Designing a nanobody against a bacterial sigma-70 region 2 protein

A phenylalanine sits on a helix of the target, flanked by aspartates, so that an oily ring and negative charges share one surface. The target is a bacterial RNA polymerase sigma-70 region 2 domain-containing protein, and the binder is a nanobody. All structures and binding outcomes here are computed, not measured.

The target sequence: MKDKLNILVEKANLGDRKALELVIIEIKDLVFNLSLKMLLFPEDAKDATQEILIKVITHLSTFNNKSQFKSWVYSVATNYLLTQKGKRSKEFAMPFEDYADLIDLGQSNEVRYSKNEGELSLLEEEVKVSCTQGLLLCLNDLDRIVYILTDILEFNGVEGAKILKITAENYRQILSRSRKKIRSFLNNKCGLANPKNPCRCTRKIDFLIDQKIVNPKKLRFAKFSNRSIDLVHQISDLENSIAIYRSTPSFPAPQAILKEIKKTLNID

The starting nanobody: EVKLVESGGGLVQPGGSLRLSCAASGSIFRLDIIGWYRQTPGKQRDLVADIYLFGVTNYGDSVKGRFTISRDNTKNTVYLQMNSLKPEDTAVYYCYGRRGFDLEYWGQGTQVTVSS

Backbone model:
């Protein structure tokens, strides 16, 4: 049986403009979520999302209805993200050694910015997501996207290999080395993964605000956090790097993205 | 330990341009702030411009719009492009680096002289 989304794609290819709009609505958030996790910086992710959605729309008739449409969208997206890099994500990628040094930097025993418990909780989450997503920039692009597809987005190895158009064996090898690098780093430096480590997200709040990495008046990540279920899951496996990354929220596309795409393609 | 090595100072006429470079030993990512201060005889060092680890820049009021700071992370170097130079810009320019809240590093200084 065909996927309901595949049926909308067929209608869109026949000129149904309402069907095309529904297709964009169905995929905009997954494209943005992947782009932000890959590129870290919201402006880079927004630009990538717009370009990816334009490519999907302009090549919509090339989609083979024998497969899932969302899998094809992920293939278009990953190809773009591997070949057309974000300016800031490329500029600020650093080796694991440098990132480890950065983790040691700027620890504070007390937070000077605020004493409000609700605000501190949001800032702590913002630091956690900023730090753990920034760590992904230490992976090369291919290793990073394999890690994101598998351990964050929960594709199995066969699905992920198909999305990237590489062999399942190659995908497994890349995943294995990516996992080893991330796990080793978190176990050695992150207090969430290993309580023996001195780092705590609260201890980094003041430094990250000082560095303009965290803007306490315009949070990038914490406003999207799921609250209760992710906390229970994380607590059950504090030494598991996968649990830490899966506590990260899914990021919806900016509300204006649909209007901007329609304007760019002269649709409406 | 981080060492900062300046280059590019010299003599230039008013209205001219000059570009200073500061090379950091090792990775520039070890410094969370890197930039330039300047000093005239008998005065304290004044901030000219600095750049934070992820690219945020700050400028002294007297140089805004005329000077541009930039960094090249692959070369571990920070640059100060100085345009529309005035005699008041004559000073010794020092590369400055900060590592955390407590550690500061200074270059040896390079003389910039703006005179007709």
């Amino acid at each position: 049986m065909k996927d309901k989304l595949n049926i909308l794609v067929e209608k869109a290819n026949l000129g149904d403009r309402k069907a095309l709009e529904l297709v964009i609505i169905e995929i905009k958030d997954l494209v943005f979520n992947l782009s932000l996790k890959m590129l870290l910086f919201p402006e880079d992710a927004k630009d990538a999302t717009q370009e990816i959605l334009i490519k999907v729309i302009t090549h919509l008739s090339t989609f083979n209805n024998k497969s899932q449409f969302k899998s094809w969208v992920y293939s278009v997206a990953t190809n773009y993200l591997l070949t057309q890099k974000g300016k800031r994500s490329k500029e600020f990628a650093m080796p694991f050694e440098d990132y480890a040094d950065l983790i040691d930097l700027g620890q504070s025993n007390e937070v000077r910015y605020s004493k409000n418990e609700g605000e501190l909780s949001l800032l702590e989450e913002e630091v956690k997501v900023s730090c753990t997503q920034g760590l992904l920039l230490c992976l090369n692009d291919l290793d990073r996207i394999v890690y994101i597809l598998t351990d964050i987005l929960e594709f199995n190895g066969v699905e992920g290999a198909k999305i990237l158009k590489i062999t399942a064996e190659n995908y497994r090898q890349i995943l294995s080395r990516s996992r080893k690098k991330i796990r080793s780093f978190l176990n050695n430096k992150c207090g969430l993964a290993n309580p023996k480590n001195p780092c705590r997200c609260t201890r980094k709040i003041d430094f990250l605000i000082d560095q303009k990495i965290v803007n306490p008046k315009k949070l990038r990540f914490a406003k999207f956090s799921n609250r209760s279920i992710d906390l229970v899951h994380q607590i059950s496996d504090l030494e598991n790097s996968i649990a830490i990354y899966r506590s990260t929220p899914s990021f919806p596309a900016p509300q204006a993205i649909l209007k901007e795409i329609k304007k760019t393609l002269n649709i409406d | 330990e981080v060492k900062l090595v300046e280059s590019g100072g010299g003599l230039v006429q008013p209205g001219g341009s000059l570009r200073l470079s500061c090379a950091a030993s090792g990775s520039i990512f070890r410094l969370d702030i890197i930039g330039w201060y300047r000093q005239t005889p008998g005065k304290q060092r004044d901030l000219v411009a600095d750049i934070y680890l992820f690219g945020v820049t700050n400028y002294g009021d007297s140089v805004k719009g005329r000077f541009t700071i930039s960094r090249d992370n692959t070369k571990n170097t920070v640059y100060l492009q100085m345009n529309s130079l005035k005699p008041e810009d004559t000073a010794v320019y020092y590369c400055y680096g900060r590592r955390g809240f407590d550690l500061e590093y200074w270059g040896q200084g390079t003389q910039v002289t703006v005179s007709s």

Numbering runs sequentially along each chain, without any antibody convention. That phenylalanine is the target's Phe207, and the binder's Asp32 and Phe101 lie against it. The binder's Arg30 and Arg99 form salt bridges with target Asp101, and its Arg98 with target Asp210. Every swap is in the binder, and each mutant is built on and compared with the working design, the best so far.

Q: What is the expected outcome of Leu53 to Gln with Gly100 to Asp?

A: Probably greatly diminished binding, with no reliable placement on the target. Leu53, in CDR2, rests against target Leu102, while Gly100, in CDR3, grazes target Leu105 and Phe207. Both swaps bring polar groups to oily surfaces, so either could be responsible.

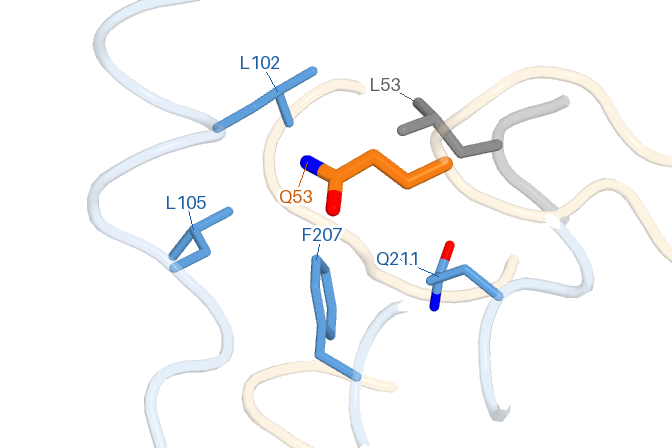
Leu53 to Gln near target Leu102, Leu105, Phe207 and Gln211, with the old side chain gray, the new one orange and target residues blue. Throughout, dashed lines are the polar contacts of just the one model drawn; the text counts only contacts that most of the models share.

Q: Could Tyr52 to Gln strengthen the binder's hold?

A: No, it likely weakens it. This CDR2 tyrosine lies across target Asp210, Gln211 and Lys212. Glutamine hydrogen-bonds to the Asp210 backbone but leaves Lys212, and binder Phe54 loses target Met94. The ring's broad contact appears to be worth more than the added polar bonding.

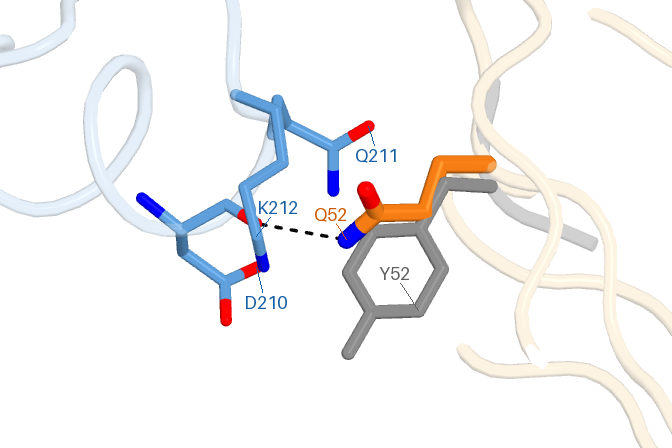
Tyr52 to Gln beside target Asp210, Gln211 and Lys212.

Q: Does Arg30 to Lys with Gly100 to Met gain or lose affinity?

A: It is predicted to lose a great deal, and no convincing complex emerges. Lysine keeps the charge with which Arg30, in CDR1, pairs with target Asp101, though its reach is shorter. Methionine adds bulk where glycine had no side chain. The two effects cannot be separated here.

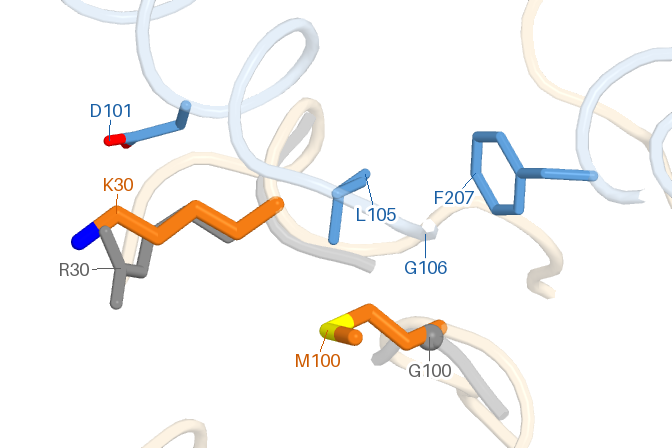
Gly100 to Met and Arg30 to Lys near target Asp101, Leu105 and Phe207.

Q: What should we expect from Tyr52 to Ile with Phe54 to Met?

A: Probably diminished binding. Isoleucine keeps target Gln211 and Lys212 but lets go of Asp210. At 54, also in CDR2, methionine keeps target Phe92 and Ile213, trades Met94 for Phe41, and loses a backbone hydrogen bond to Arg88. Losing the tyrosine may again be costly, but this pair cannot establish that.

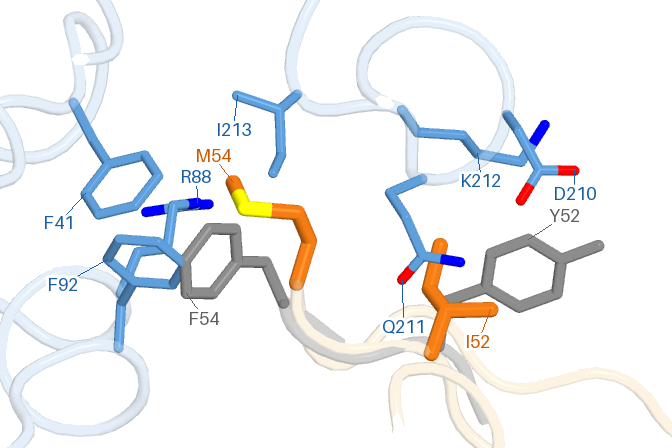
Phe54 to Met and Tyr52 to Ile among target Phe41, Phe92, Asp210, Lys212 and Ile213.

Q: Could Gly100 to Glu boost binding?

A: No, it likely reduces binding sharply, and the model finds no dependable docking. This swap stands alone, so position 100 accounts for the result. Aspartate and methionine there also accompanied large losses, suggesting that a side chain crowds target Leu105 and Phe207, or that the loop needs glycine's flexibility.

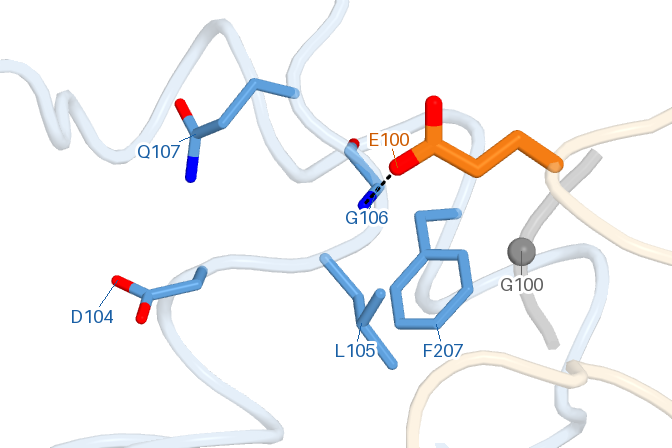
Gly100 to Glu near target Asp104, Leu105, Gly106 and Phe207.

Q: Is affinity gained or lost with Asp32 to Ser and Leu53 to Glu?

A: Much is lost in the prediction, and the binder has no trustworthy position. Asp32, in CDR1, hydrogen-bonds to target Gln211 but sits near the like-charged Asp210. Serine removes that charge, while glutamate brings another to the oily target Leu102. That mismatch is plausible as a cause, though unproven.

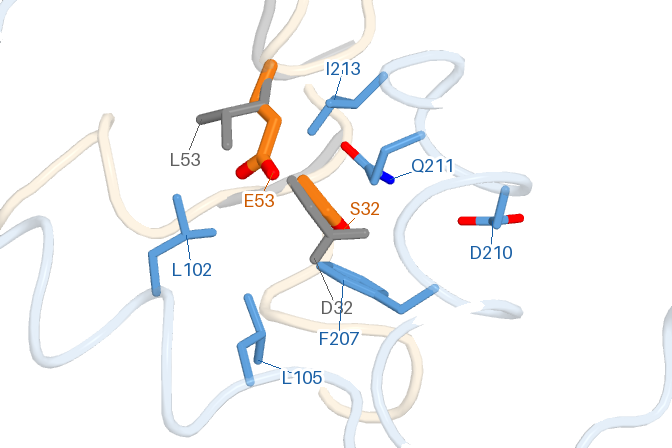
Asp32 to Ser and Leu53 to Glu, laid onto the earlier design's pose, near target Leu102, Phe207, Asp210 and Gln211.

Q: What is the expected outcome of Phe54 to Leu?

A: Probably improved binding. Leucine gives up target Met94 and the bond to Arg88, but nestles among Phe41, Phe92 and Ile213. Binder Leu53 gains target Phe92 and a backbone hydrogen bond to Gln211, and binder Phe101 reaches Asp206. A smaller hydrophobic group may let the loops settle more closely. This mutant becomes the working design.

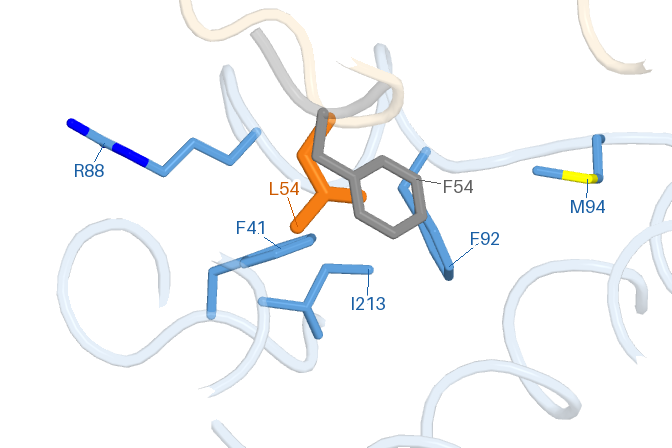
Phe54 to Leu among target Phe41, Arg88, Phe92, Met94 and Ile213.

Q: Could Phe29 to Tyr with Asp32 to Glu tighten binding?

A: No, it likely loosens it. At 29, in CDR1, tyrosine keeps target Met94 and Asp98 and adds a hydrogen bond to the Ala93 backbone. Glutamate at 32 loses the hydrogen bonds to target Gln211 and exchanges one like-charged neighbour, Asp210, for another, Asp101. Binder Arg30 gains a salt bridge to Asp98, apparently without making up the difference.

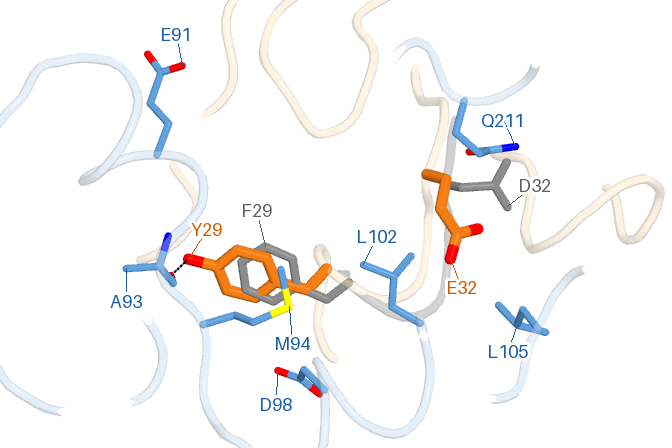
Phe29 to Tyr and Asp32 to Glu near target Ala93, Met94, Asp98, Leu102 and Gln211.

Q: Does Arg99 to Tyr with Phe101 to Arg gain or lose affinity?

A: It loses heavily in the model, leaving no credible complex. In CDR3, Arg99 pairs with target Asp101 and leans on Leu105, while binder Phe101 covers target Gly106, Asp206, Phe207 and Asp210. Charge and ring effectively change places, disturbing both sets of contacts at once.

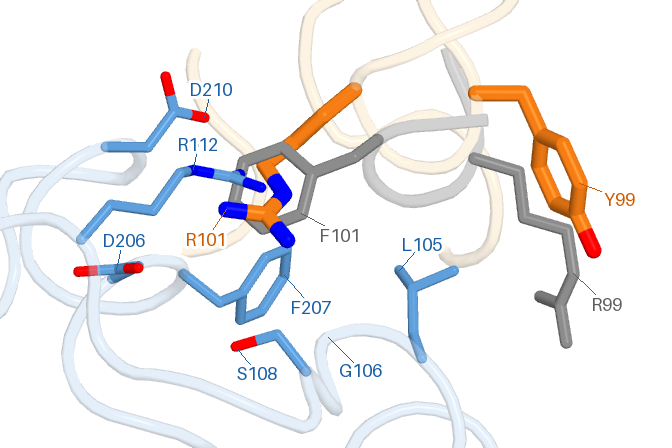
Phe101 to Arg and Arg99 to Tyr near target Leu105, Arg112, Phe207 and Asp210.

Q: What should we expect from Arg99 to Tyr alone?

A: Probably much weaker binding, again without a reliable placement. This swap is therefore sufficient for a large loss. Tyrosine could still offer a surface to target Leu105, but it cannot form a salt bridge with Asp101, so the positive charge seems to matter.

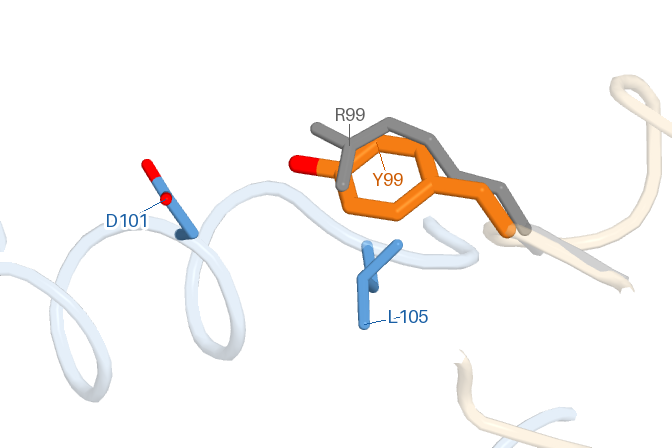
Arg99 to Tyr beside target Asp101 and Leu105.

Q: Could Leu53 to Pro with Phe101 to Arg boost binding?

A: No, binding likely stays about level, although the binder shifts. Proline leaves target Phe92 and Leu102 for Gln211 and Ile213. Arginine leaves target Phe207 and forms a salt bridge with Asp210, but approaches the like-charged Arg112. Binder Phe29 loses its contacts while Ile28 finds target Asp98 and Leu105. Gains and losses may cancel, and the working design stays.

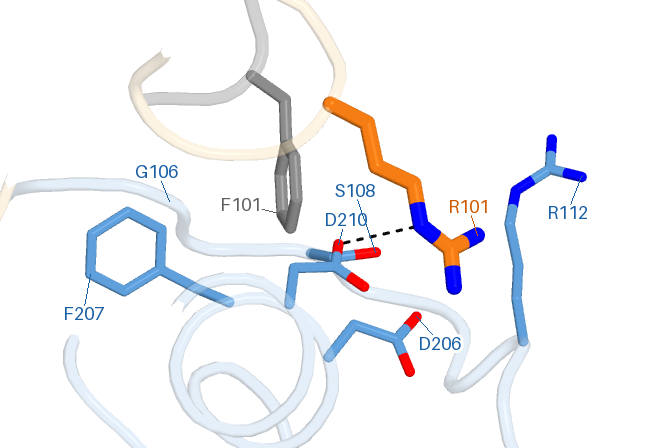
Phe101 to Arg near target Arg112, Asp206, Phe207 and Asp210.

Q: Does Phe29 to Tyr by itself gain or lose affinity?

A: It is predicted to lose affinity. The ring still meets target Met94 and Asp98, and the hydrogen bond to the Ala93 backbone returns, but binder Leu53 parts from target Phe92. The contacts explain little here; perhaps accommodating the hydroxyl costs more than its bond repays.

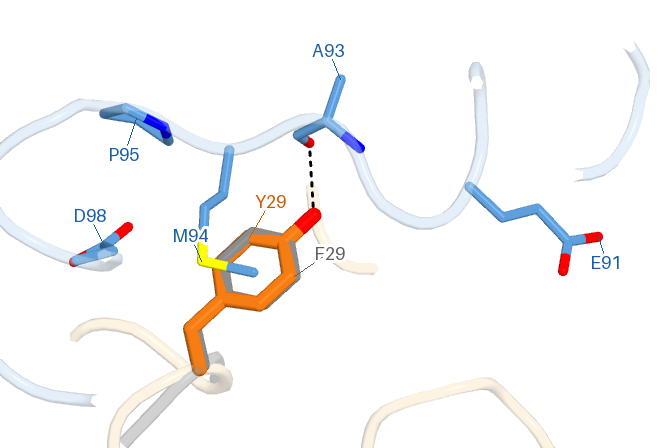
Phe29 to Tyr near target Ala93, Met94, Pro95 and Asp98.

Q: What is the expected outcome of Leu53 to Pro alone?

A: Probably unchanged binding, again in a shifted position. Proline only brushes target Gln211. Binder Ser27 and Phe29 lose their contacts, but Leu31 takes over target Leu102 and Arg30 reaches Ala93 and Met94. This rearrangement seems to compensate, and the result suggests that arginine at 101 added little alongside proline. Leu53 stays.

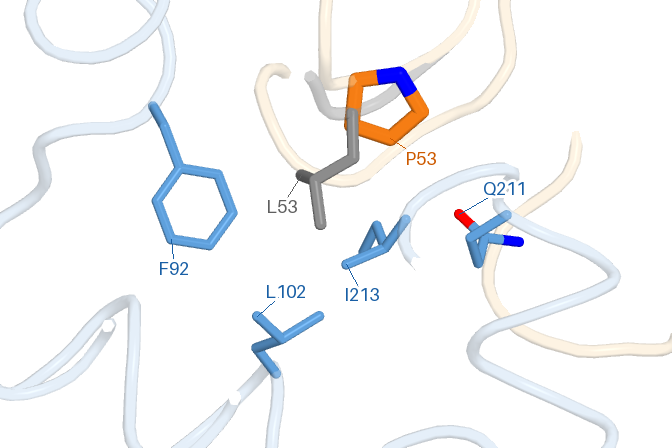
Leu53 to Pro near target Phe92, Leu102, Gln211 and Ile213.

Q: Could Tyr52 to Trp improve the grip?

A: No, it likely weakens it greatly, with no convincing docking. In the working design, tyrosine lies against target Gln211 and Lys212. Tryptophan is also aromatic, but its larger double ring may not fit that space.

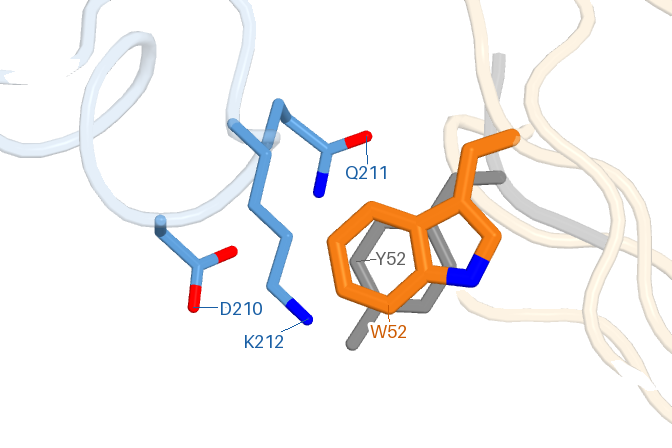
Tyr52 to Trp beside target Asp210, Gln211 and Lys212.

Q: Is affinity gained or lost with Leu53 to Pro and Arg99 to Tyr?

A: A great deal is lost in the prediction, and no dependable complex forms. Proline alone is tolerated, whereas every mutant with Tyr99 fares badly. The missing salt bridge to target Asp101 is again the likeliest cause.

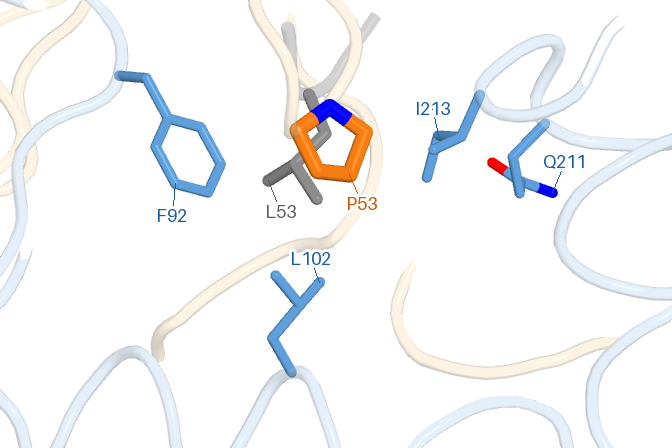
Leu53 to Pro, one of this mutant's swaps, near target Phe92, Leu102, Gln211 and Ile213.

Q: What should we expect from Tyr52 to Gly?

A: Probably greatly diminished binding, with the binder's position uncertain. Glycine leaves no side chain to cover target Gln211 and Lys212, and may loosen CDR2. Since both smaller and larger replacements do worse, tyrosine's particular size and shape appear to suit this spot.

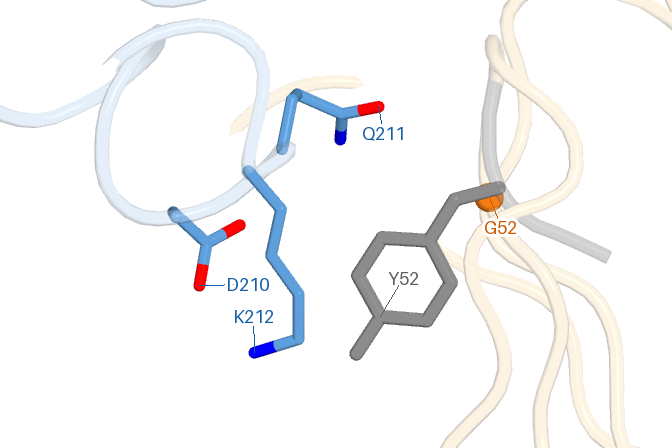
Tyr52 to Gly beside target Asp210, Gln211 and Lys212.

Q: Could Asp32 to Ser with Ile33 to Arg boost binding?

A: Yes, it likely does. Serine keeps target Phe207 and gives up the hydrogen bonds to Gln211, but removes the negative charge near Asp210. Arginine at 33, in CDR1, only skims Gln211, as isoleucine did. Binder Leu53 loses target Phe92, and binder Phe101 loses Asp210. With fewer contacts, a better charge match is a reasonable inference, though neither swap can be credited alone. Both are carried forward.

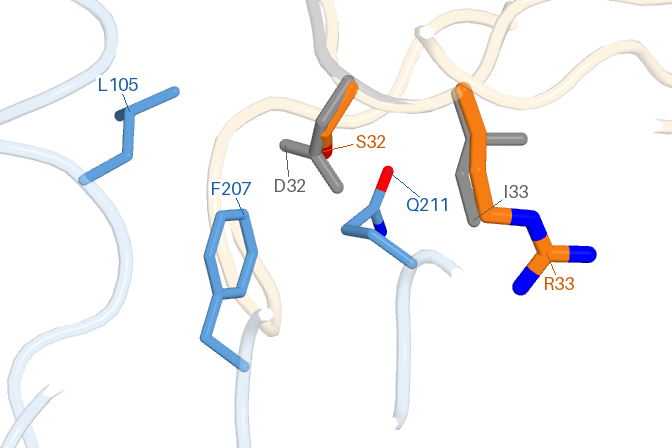
Asp32 to Ser and Ile33 to Arg near target Leu105, Phe207 and Gln211.

This mutant is the best design overall, carrying Asp32 to Ser, Ile33 to Arg and Phe54 to Leu. It is predicted to bind better than the start, with moderate confidence in the modelled interface.

The final sequence: EVKLVESGGGLVQPGGSLRLSCAASGSIFRLSRIGWYRQTPGKQRDLVADIYLLGVTNYGDSVKGRFTISRDNTKNTVYLQMNSLKPEDTAVYYCYGRRGFDLEYWGQGTQVTVSS

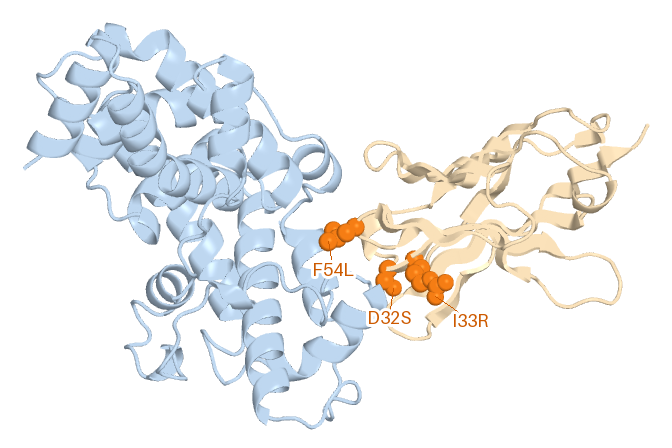
The whole final complex, with the target pale blue, the binder pale orange and the side chains that differ from the start as orange spheres.

What does this target want from a binder? The predictions favor positive charge facing its aspartates. Arg99, paired with target Asp101, has the clearest support; Arg30 shares that partner, and Arg98, never varied, pairs with Asp210. Serine at 32 together with arginine at 33 is preferred to the original aspartate and isoleucine.

They also favor well-fitted hydrophobic and aromatic groups: leucine at 54 among target Phe41, Phe92 and Ile213, tyrosine at 52 across Gln211 and Lys212, and phenylalanine at 29 against Met94 and Asp98. Leu53 against target Leu102 and Phe101 against Phe207 complete the interface, though both can give way in a shifted arrangement.

The predictions argue against replacing Gly100, removing the charge at 99, resizing Tyr52 or adding a hydroxyl at 29. Polar or acidic residues at 53 are also suspect, although they appear only alongside other swaps. In these models, an extra hydrogen bond is a poorer guide than the fit of shape and charge.